# Shaping a Nanobody Against Thioredoxin 1

Our target is thioredoxin 1 from Erysipelotrichaceae.

Target sequence: MLKNENFKEVLENEEFCLVLVSGDGCANCTTMTPIVNQMRDKFDELSVYVVDINQSNHKITEFYEIEVVPTILLLHRGHVISKVTGYQPEEILEIYIDCKIGEYKQRKVYAN

Starting nanobody sequence: EVQLVESGGGLVQAGGSLRLSCVASGIEGPLDFVAWYRQPPGNERDWVATIVGDLIAYADSVKGRFTVSRDNAKNTLYLQMNSLEPEDTATYYCWDFQREIWGQGTLVTVSS

Predicted structure:
């Protein structure tokens, strides 16, 4: 879905978006992928994408300065609101996303 | 500016114990969402433990041997490591989810 030529436009049109940056030979990525995909069902306005650095996604990883995998990006309308590297268990990731979205809504979008 | 500095690493024999500290400076407010990671030589940085509010989670490989705690009066995150094994050899890093910053790491070497 996300490609080098259109990822900015795609992500700019998503209210909240969770992006897992994954790669080959990454045991933590394999474990993390189903966890990240499940967040789609826990948050109503959250889109979820998985990006593989070993395929044609070089500009996505360069733009977001992804140095290690797995990396999880949380975005609002294409803007990074948080970036986390490494494995997190499901309940910790859920708490993290809930906190970051809530902070963002309270401070930036709904307080104005 | 916010900095995290780990300390307490060193050489310890298998079966021994070690207590790591991660001191945060330049922060306003508590260390509410923090984690320990470790990177064995030549390997990925692996998750060890996370503390968020009253919730604590551990990687299966360290459950029962490691205890994470924090002292917000001192802006310090701790990792008590007991029953150390050679496979615990790694550089240990602290991570602050809210401020999105890593410490510089402290090396733990467990010899047989």
């Amino acid at each position: 879905m996300l490609k080098n030529e259109n990822f900015k436009e795609v992500l700019e049109n998503e209210e909240f978006c969770l992006v897992l940056v994954s790669g080959d030979g990454c045991a933590n990525c394999t474990t993390m992928t189903p966890i990240v995909n499940q967040m789609r069902d826990k948050f109503d306005e959250l889109s979820v994408y998985v990006v593989d650095i070993n395929q044609s996604n070089h500009k996505i990883t360069e733009f977001y300065e992804i140095e290690v995998v797995p990396t999880i990006l949380l975005l609002h309308r294409g803007h990074v609101i948080s970036k986390v590297t490494g494995y997190q268990p499901e309940e910790i990731l859920e708490i993290y996303i809930d906190c970051k979205i809530g902070e963002y809504k309270q401070r930036k979008v709904y307080a104005n | 500016e916010v900095q995290l500095v780990e300390s307490g690493g060193g050489l310890v024999q298998a079966g021994g114990s070690l207590r790591l500290s991660c001191v945060a400076s330049g922060i306003e407010g508590p260390l509410d969402f923090v984690a320990w990671y470790r990177q064995p030589p030549g390997n990925e940085r692996d998750w060890v433990a996370t503390i968020v509010g009253d919730l604590i989670a551990y990687a299966d490989s360290v459950k029962g041997r490691f205890t994470v705690s924090r002292d917000n009066a001192k802006n310090t995150l701790y990792l008590q490591m007991n029953s150390l094994e050679p496979e615990d050899t790694a550089t240990y890093y602290c991570w602050d989810f809210q401020r999105e910053i890593w410490g510089q790491g402290t090396l733990v070497t467990v010899s047989s």

Every structure and binding effect here is a model's prediction, so experiments might tell a different story.

## The CDR loops and the target's helical face

We begin in the nanobody's CDR1, numbering each chain sequentially, with asparagine in place of Asp32. The modelled interaction gets stronger. Neither residue keeps a steady contact with the target, so the contacts don't explain the gain, though removing a negative charge may help indirectly. This variant becomes the current lead, and we build on it.

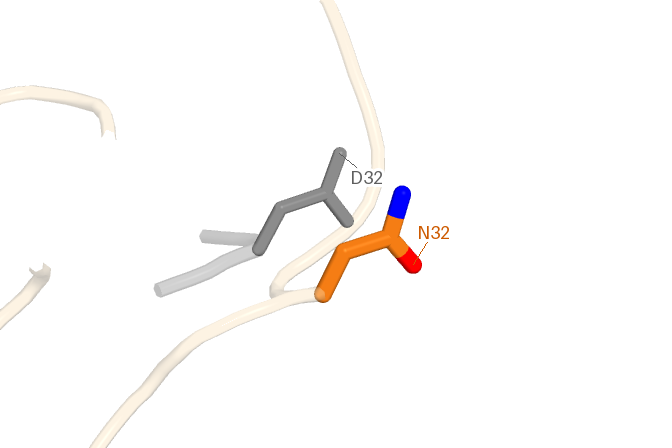
Asparagine in place of Asp32, with the old side chain gray and the new one orange; target residues, blue in close-ups, are too distant to appear here. Each close-up shows one of several predicted models, with close polar atoms joined by dashes; the description keeps to bonds found in a majority of the models.

Over in CDR2, we try leucine in place of Val52, and the modelled interaction gets much weaker. Valine rests against Ile95 on a target helix, whereas the leucine variant cannot be placed reliably on the target. Both side chains are hydrophobic, so leucine's extra length or different branching may be the trouble.

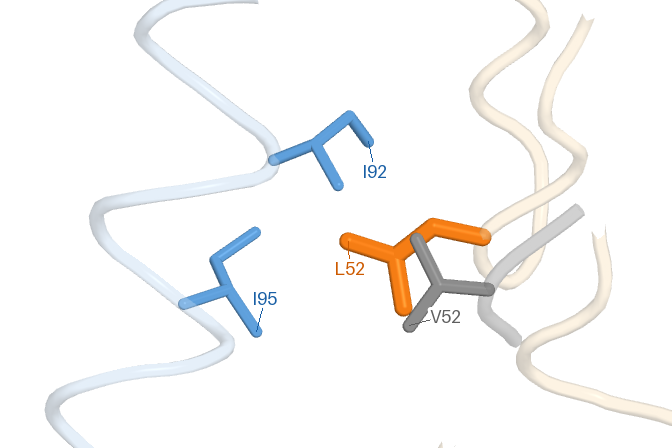
Leucine in place of Val52, beside target Ile92 and Ile95.

Now to CDR3, where glutamine in place of Glu100 makes the modelled interaction far weaker. The nanobody's glutamate lies against target Ser82, hydrogen-bonds to Ser82 and Tyr96, and forms a salt bridge with the target's Lys100. With glutamine, no convincing complex emerges. Because glutamine keeps the size and drops the charge, the salt bridge is the likely loss.

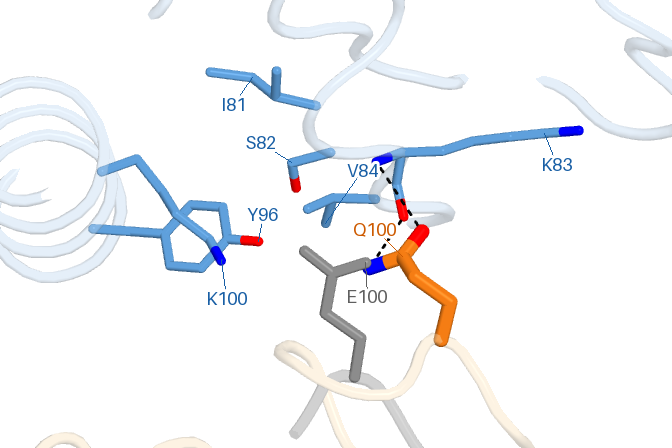
Glutamine in place of Glu100, near target Ser82, Tyr96 and Lys100.

Back in CDR1, methionine in place of Phe33 weakens the modelled interaction sharply. The phenylalanine ring covers target Ile92, Ile95 and Tyr96, a hydrophobic patch along one side of the helix. The variant's position is uncertain, perhaps because a slender, flexible chain cannot cover that patch as a rigid ring does.

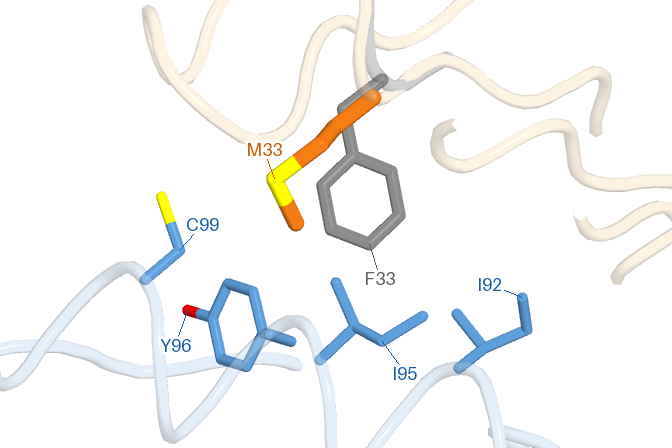
Methionine in place of Phe33, facing target Ile92, Ile95, Tyr96 and Cys99.

With isoleucine in place of Glu100, the modelled interaction is much weaker, and we get no dependable bound structure. A hydrocarbon side chain can reproduce neither glutamate's hydrogen bonds nor its pairing with target Lys100, and added hydrophobicity apparently does not compensate.

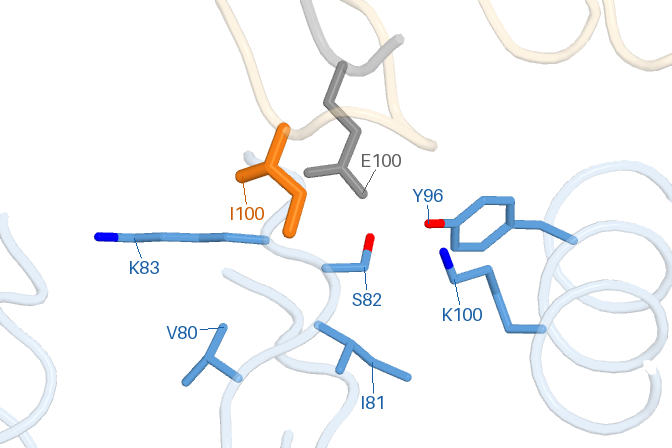
Isoleucine in place of Glu100, near target Ile81, Ser82, Tyr96 and Lys100.

Nearby in CDR3, we put asparagine in place of Gln98. The modelled interaction gets far weaker. Gln98 hydrogen-bonds to target Lys100 through its backbone, which asparagine also has, yet this variant finds no clear way to sit on the target. That contact alone doesn't account for the result.

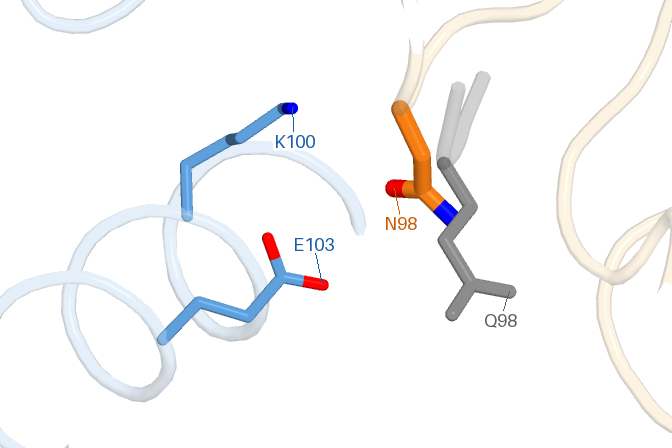
Asparagine in place of Gln98, with target Lys100 and Glu103.

Proline in place of Phe97, also in CDR3, leaves the modelled interaction greatly weakened. The phenylalanine presses against target Gln88, Ile92 and Tyr96, while its backbone hydrogen-bonds to Lys100. The variant's contacts can't be assigned, but proline removes the aromatic ring and constrains the backbone, and either could be costly.

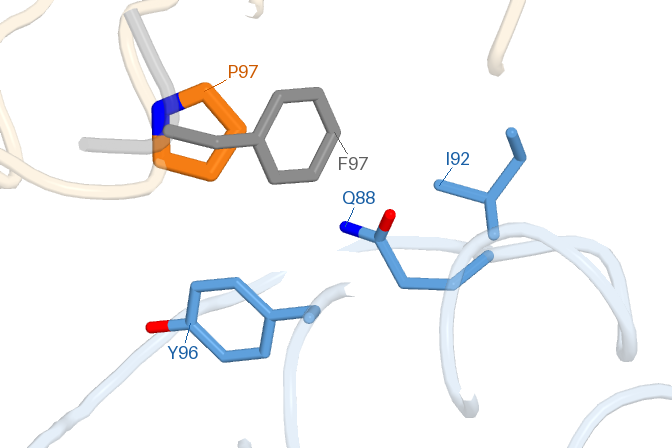
Proline in place of Phe97, overlaid on the earlier design's pose, with target Gln88, Ile92 and Tyr96.

Returning to CDR2, we try alanine in place of Val52, and the modelled interaction gets weaker. Alanine still touches target Ile95, as valine does, but its lone methyl group presumably buries less of the helix surface. A contact can survive a substitution and still be worth less.

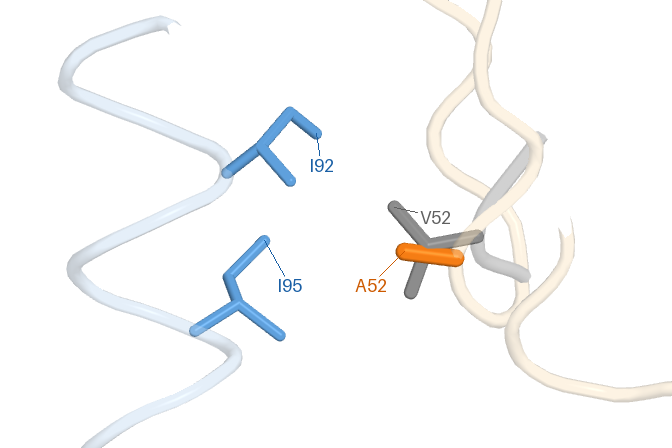
Alanine in place of Val52, beside target Ile92 and Ile95.

When we put leucine in place of Phe97, the modelled interaction becomes much weaker. The ring's packing against target Gln88, Ile92 and Tyr96 gives way to an unresolved arrangement. Leucine is hydrophobic and lacks proline's backbone constraint, which suggests that this position needs the breadth of an aromatic ring.

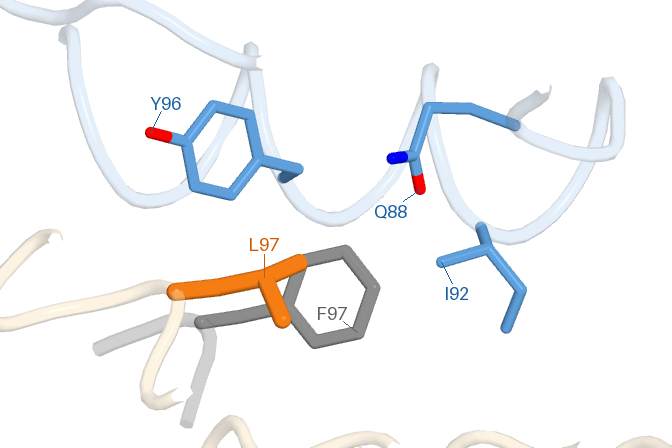
Leucine in place of Phe97, with target Gln88, Ile92 and Tyr96.

Next comes glycine in place of Gln98, giving a far weaker modelled interaction. Glycine could in principle keep the backbone bond to target Lys100, but the predicted complex is too doubtful to tell. A floppier CDR3 is possible, although that would not explain the asparagine result.

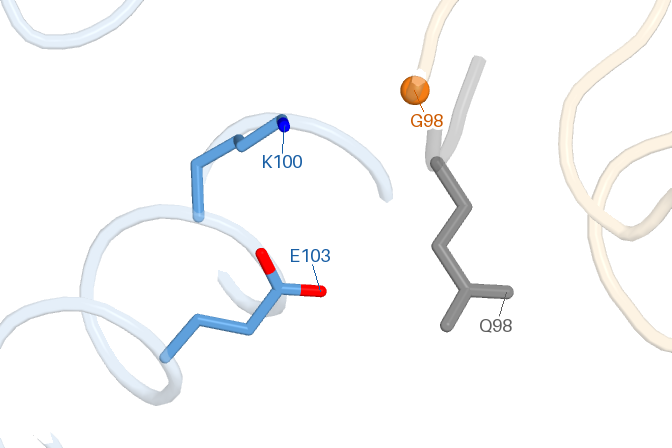
Glycine in place of Gln98, with target Lys100 and Glu103.

Histidine in place of Glu100 makes the modelled interaction weaker. The drop is less severe than with glutamine or isoleucine, and without a trustworthy structure we can't say why. All of these replacements lack the negative charge that complements target Lys100, which points again to the salt bridge.

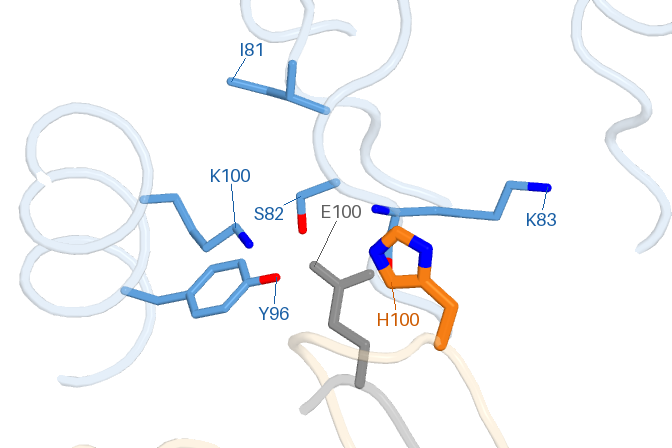
Histidine in place of Glu100, near target Ser82, Tyr96 and Lys100.

## CDR2 and the start of the helix

Our current lead still differs from the start only by Asn32. With phenylalanine in place of Val52, its modelled interaction gets weaker. Valine's contact with target Ile95 has no clear successor, since the variant's placement is uncertain. Taking leucine and alanine into account, we can infer that valine's compact, branched shape suits this spot, though the penalty doesn't simply track size.

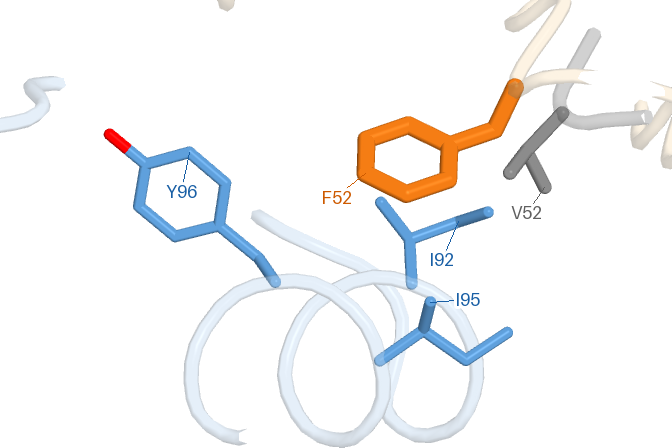
Phenylalanine in place of Val52, beside target Ile92, Ile95 and Tyr96.

Further along CDR2, tryptophan in place of Leu55 weakens the modelled interaction a great deal. Leucine leans on target Glu91, near the start of the helix, and with tryptophan no well-defined complex is predicted. The large, rigid indole may be hard to accommodate there.

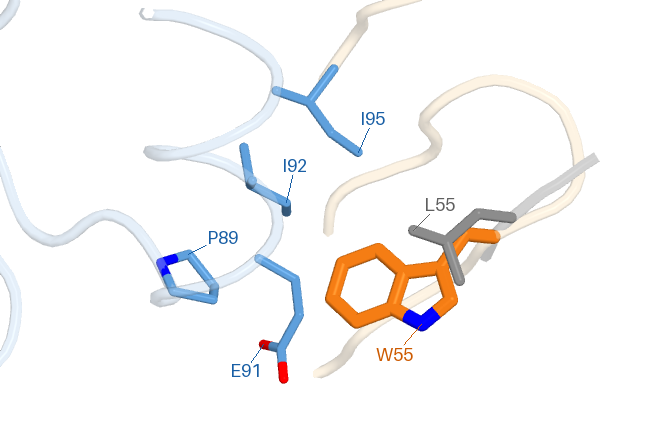
Tryptophan in place of Leu55, near target Pro89, Glu91, Ile92 and Ile95.

Now take valine in place of Ala57. The modelled interaction gets stronger. Alanine makes no lasting contact, while valine reaches target Ile92, plausibly extending the hydrophobic cover over the helix. Elsewhere, the nanobody's framework residue Tyr37 loses its hydrogen bond to target Gln88, but the balance is favorable. The current lead now carries Asn32 and Val57.

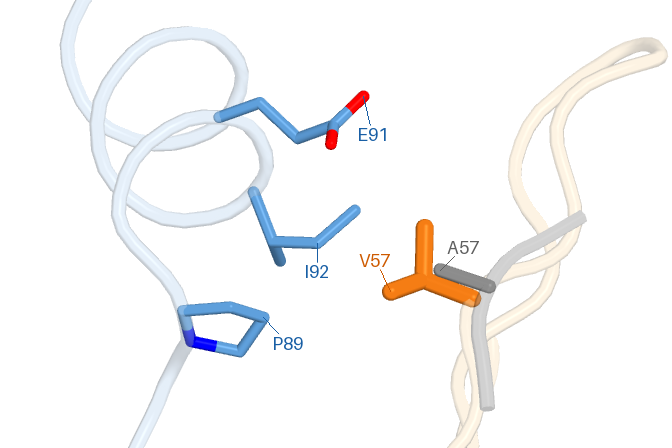
Valine in place of Ala57, near target Pro89, Glu91 and Ile92.

## CDR3 and the surface from target Gln88 to Lys100

Tyrosine in place of Phe97 makes the modelled interaction much stronger. In the lead we start from, phenylalanine lies against target Gln88 and Tyr96, with its backbone bonded to Lys100. Tyrosine keeps all of that, also touches target Val84 and Ile92, and hydrogen-bonds to Gln88. The likely advantage is that it preserves the ring while offering a hydroxyl to a polar neighbor.

Other nanobody contacts shift too: Tyr37 regains its hydrogen bond to target Gln88, and Glu100 loses its hydrogen bond to target Ser82. Tyr97 joins Asn32 and Val57 in the current lead.

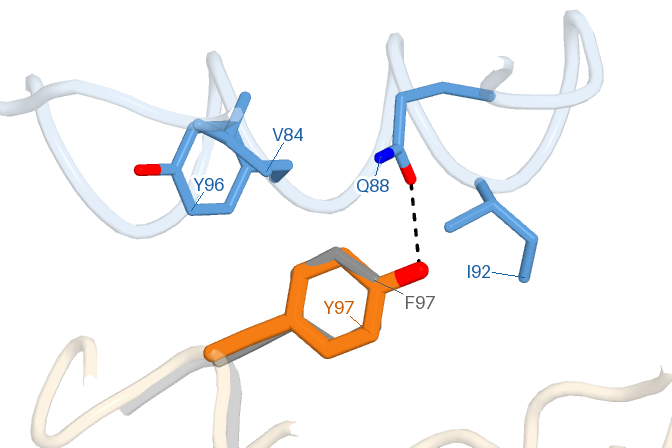
Tyrosine in place of Phe97, with target Val84, Gln88, Ile92 and Tyr96.

At the same position, we try aspartate in place of Tyr97, and the modelled interaction gets far weaker. No reliable bound arrangement remains. Aspartate probably cannot span target Val84, Gln88, Ile92 and Tyr96 as the ring does, and it would bring a charge into largely hydrophobic surroundings. We keep the tyrosine.

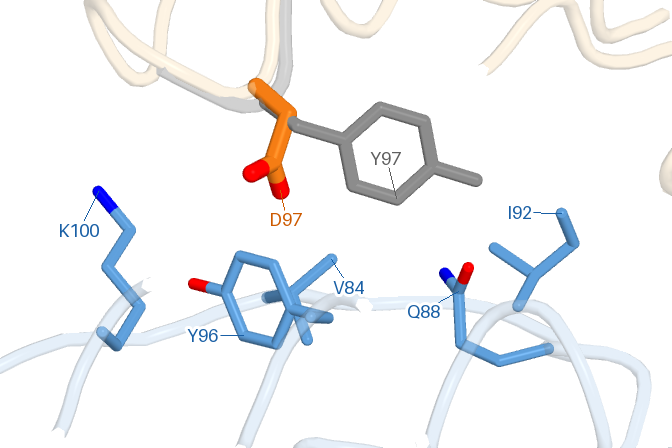
Aspartate in place of Tyr97, overlaid on the earlier design's pose, with target Val84, Gln88, Ile92, Tyr96 and Lys100.

We revisit asparagine in place of Gln98, and this time the modelled interaction is essentially unchanged. Asparagine keeps the backbone hydrogen bond to target Lys100. Recall that this substitution is very damaging before Val57 and Tyr97 are present. Perhaps the interface is now secure enough to tolerate it, though we can't credit either residue alone. With no clear gain, Gln98 stays.

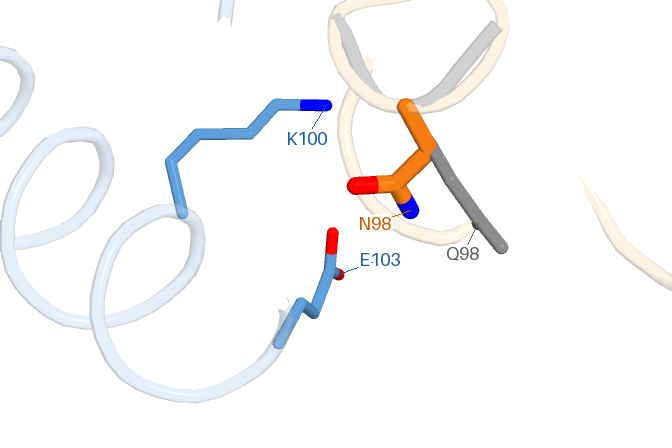
Asparagine in place of Gln98, beside target Lys100 and Glu103.

## The whole interface

The best design has asparagine in place of Asp32, valine in place of Ala57 and tyrosine in place of Phe97. Its modelled interaction is much stronger than the starting nanobody's, and its interface is predicted with confidence.

Final nanobody sequence: EVQLVESGGGLVQAGGSLRLSCVASGIEGPLNFVAWYRQPPGNERDWVATIVGDLIVYADSVKGRFTVSRDNAKNTLYLQMNSLEPEDTATYYCWDYQREIWGQGTLVTVSS

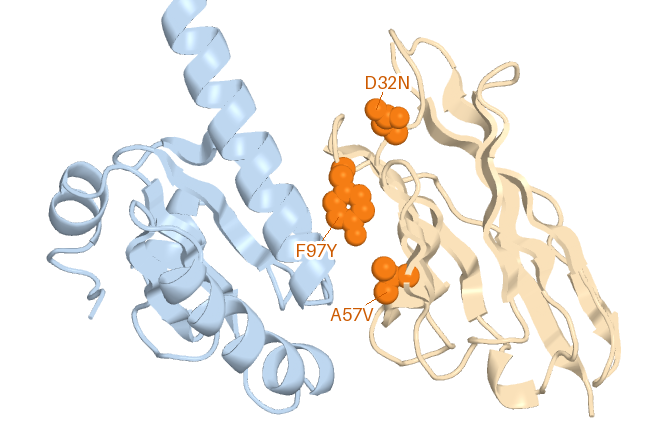
The final complex, with the target pale blue, the nanobody pale orange and the side chains that differ from the start as orange spheres.

So what does this target want from a binder? The predictions favor a well-fitted hydrophobic cover over its helix, from Glu91 to Tyr96. On the nanobody, that means an aromatic ring at 33, compact valines at 52 and 57, and leucine at 55. At 97 they favor tyrosine, combining ring packing with a hydrogen bond to target Gln88, and at 100 a glutamate to pair with the target's Lys100. Position 98 makes its contact through the backbone, with glutamine the safest choice tried, and asparagine is preferred to aspartate at 32 for reasons that remain unclear.

Untested nanobody positions complete the modelled interface. Framework residues Tyr37 and Trp47 meet the target loop from Gly86 to Pro89, and CDR3's Trp95 rests on target Val84. The nanobody's Glu44, Asp46 and Arg45 backbone hydrogen-bond to target Asn28.

The predictions argue against removing the rings at 33 and 97, losing the charge at 100, enlarging or shrinking Val52, and putting tryptophan at 55 or glycine at 98. At the contact surface, they favor small additions that reach a neighboring target residue while keeping the existing packing in place.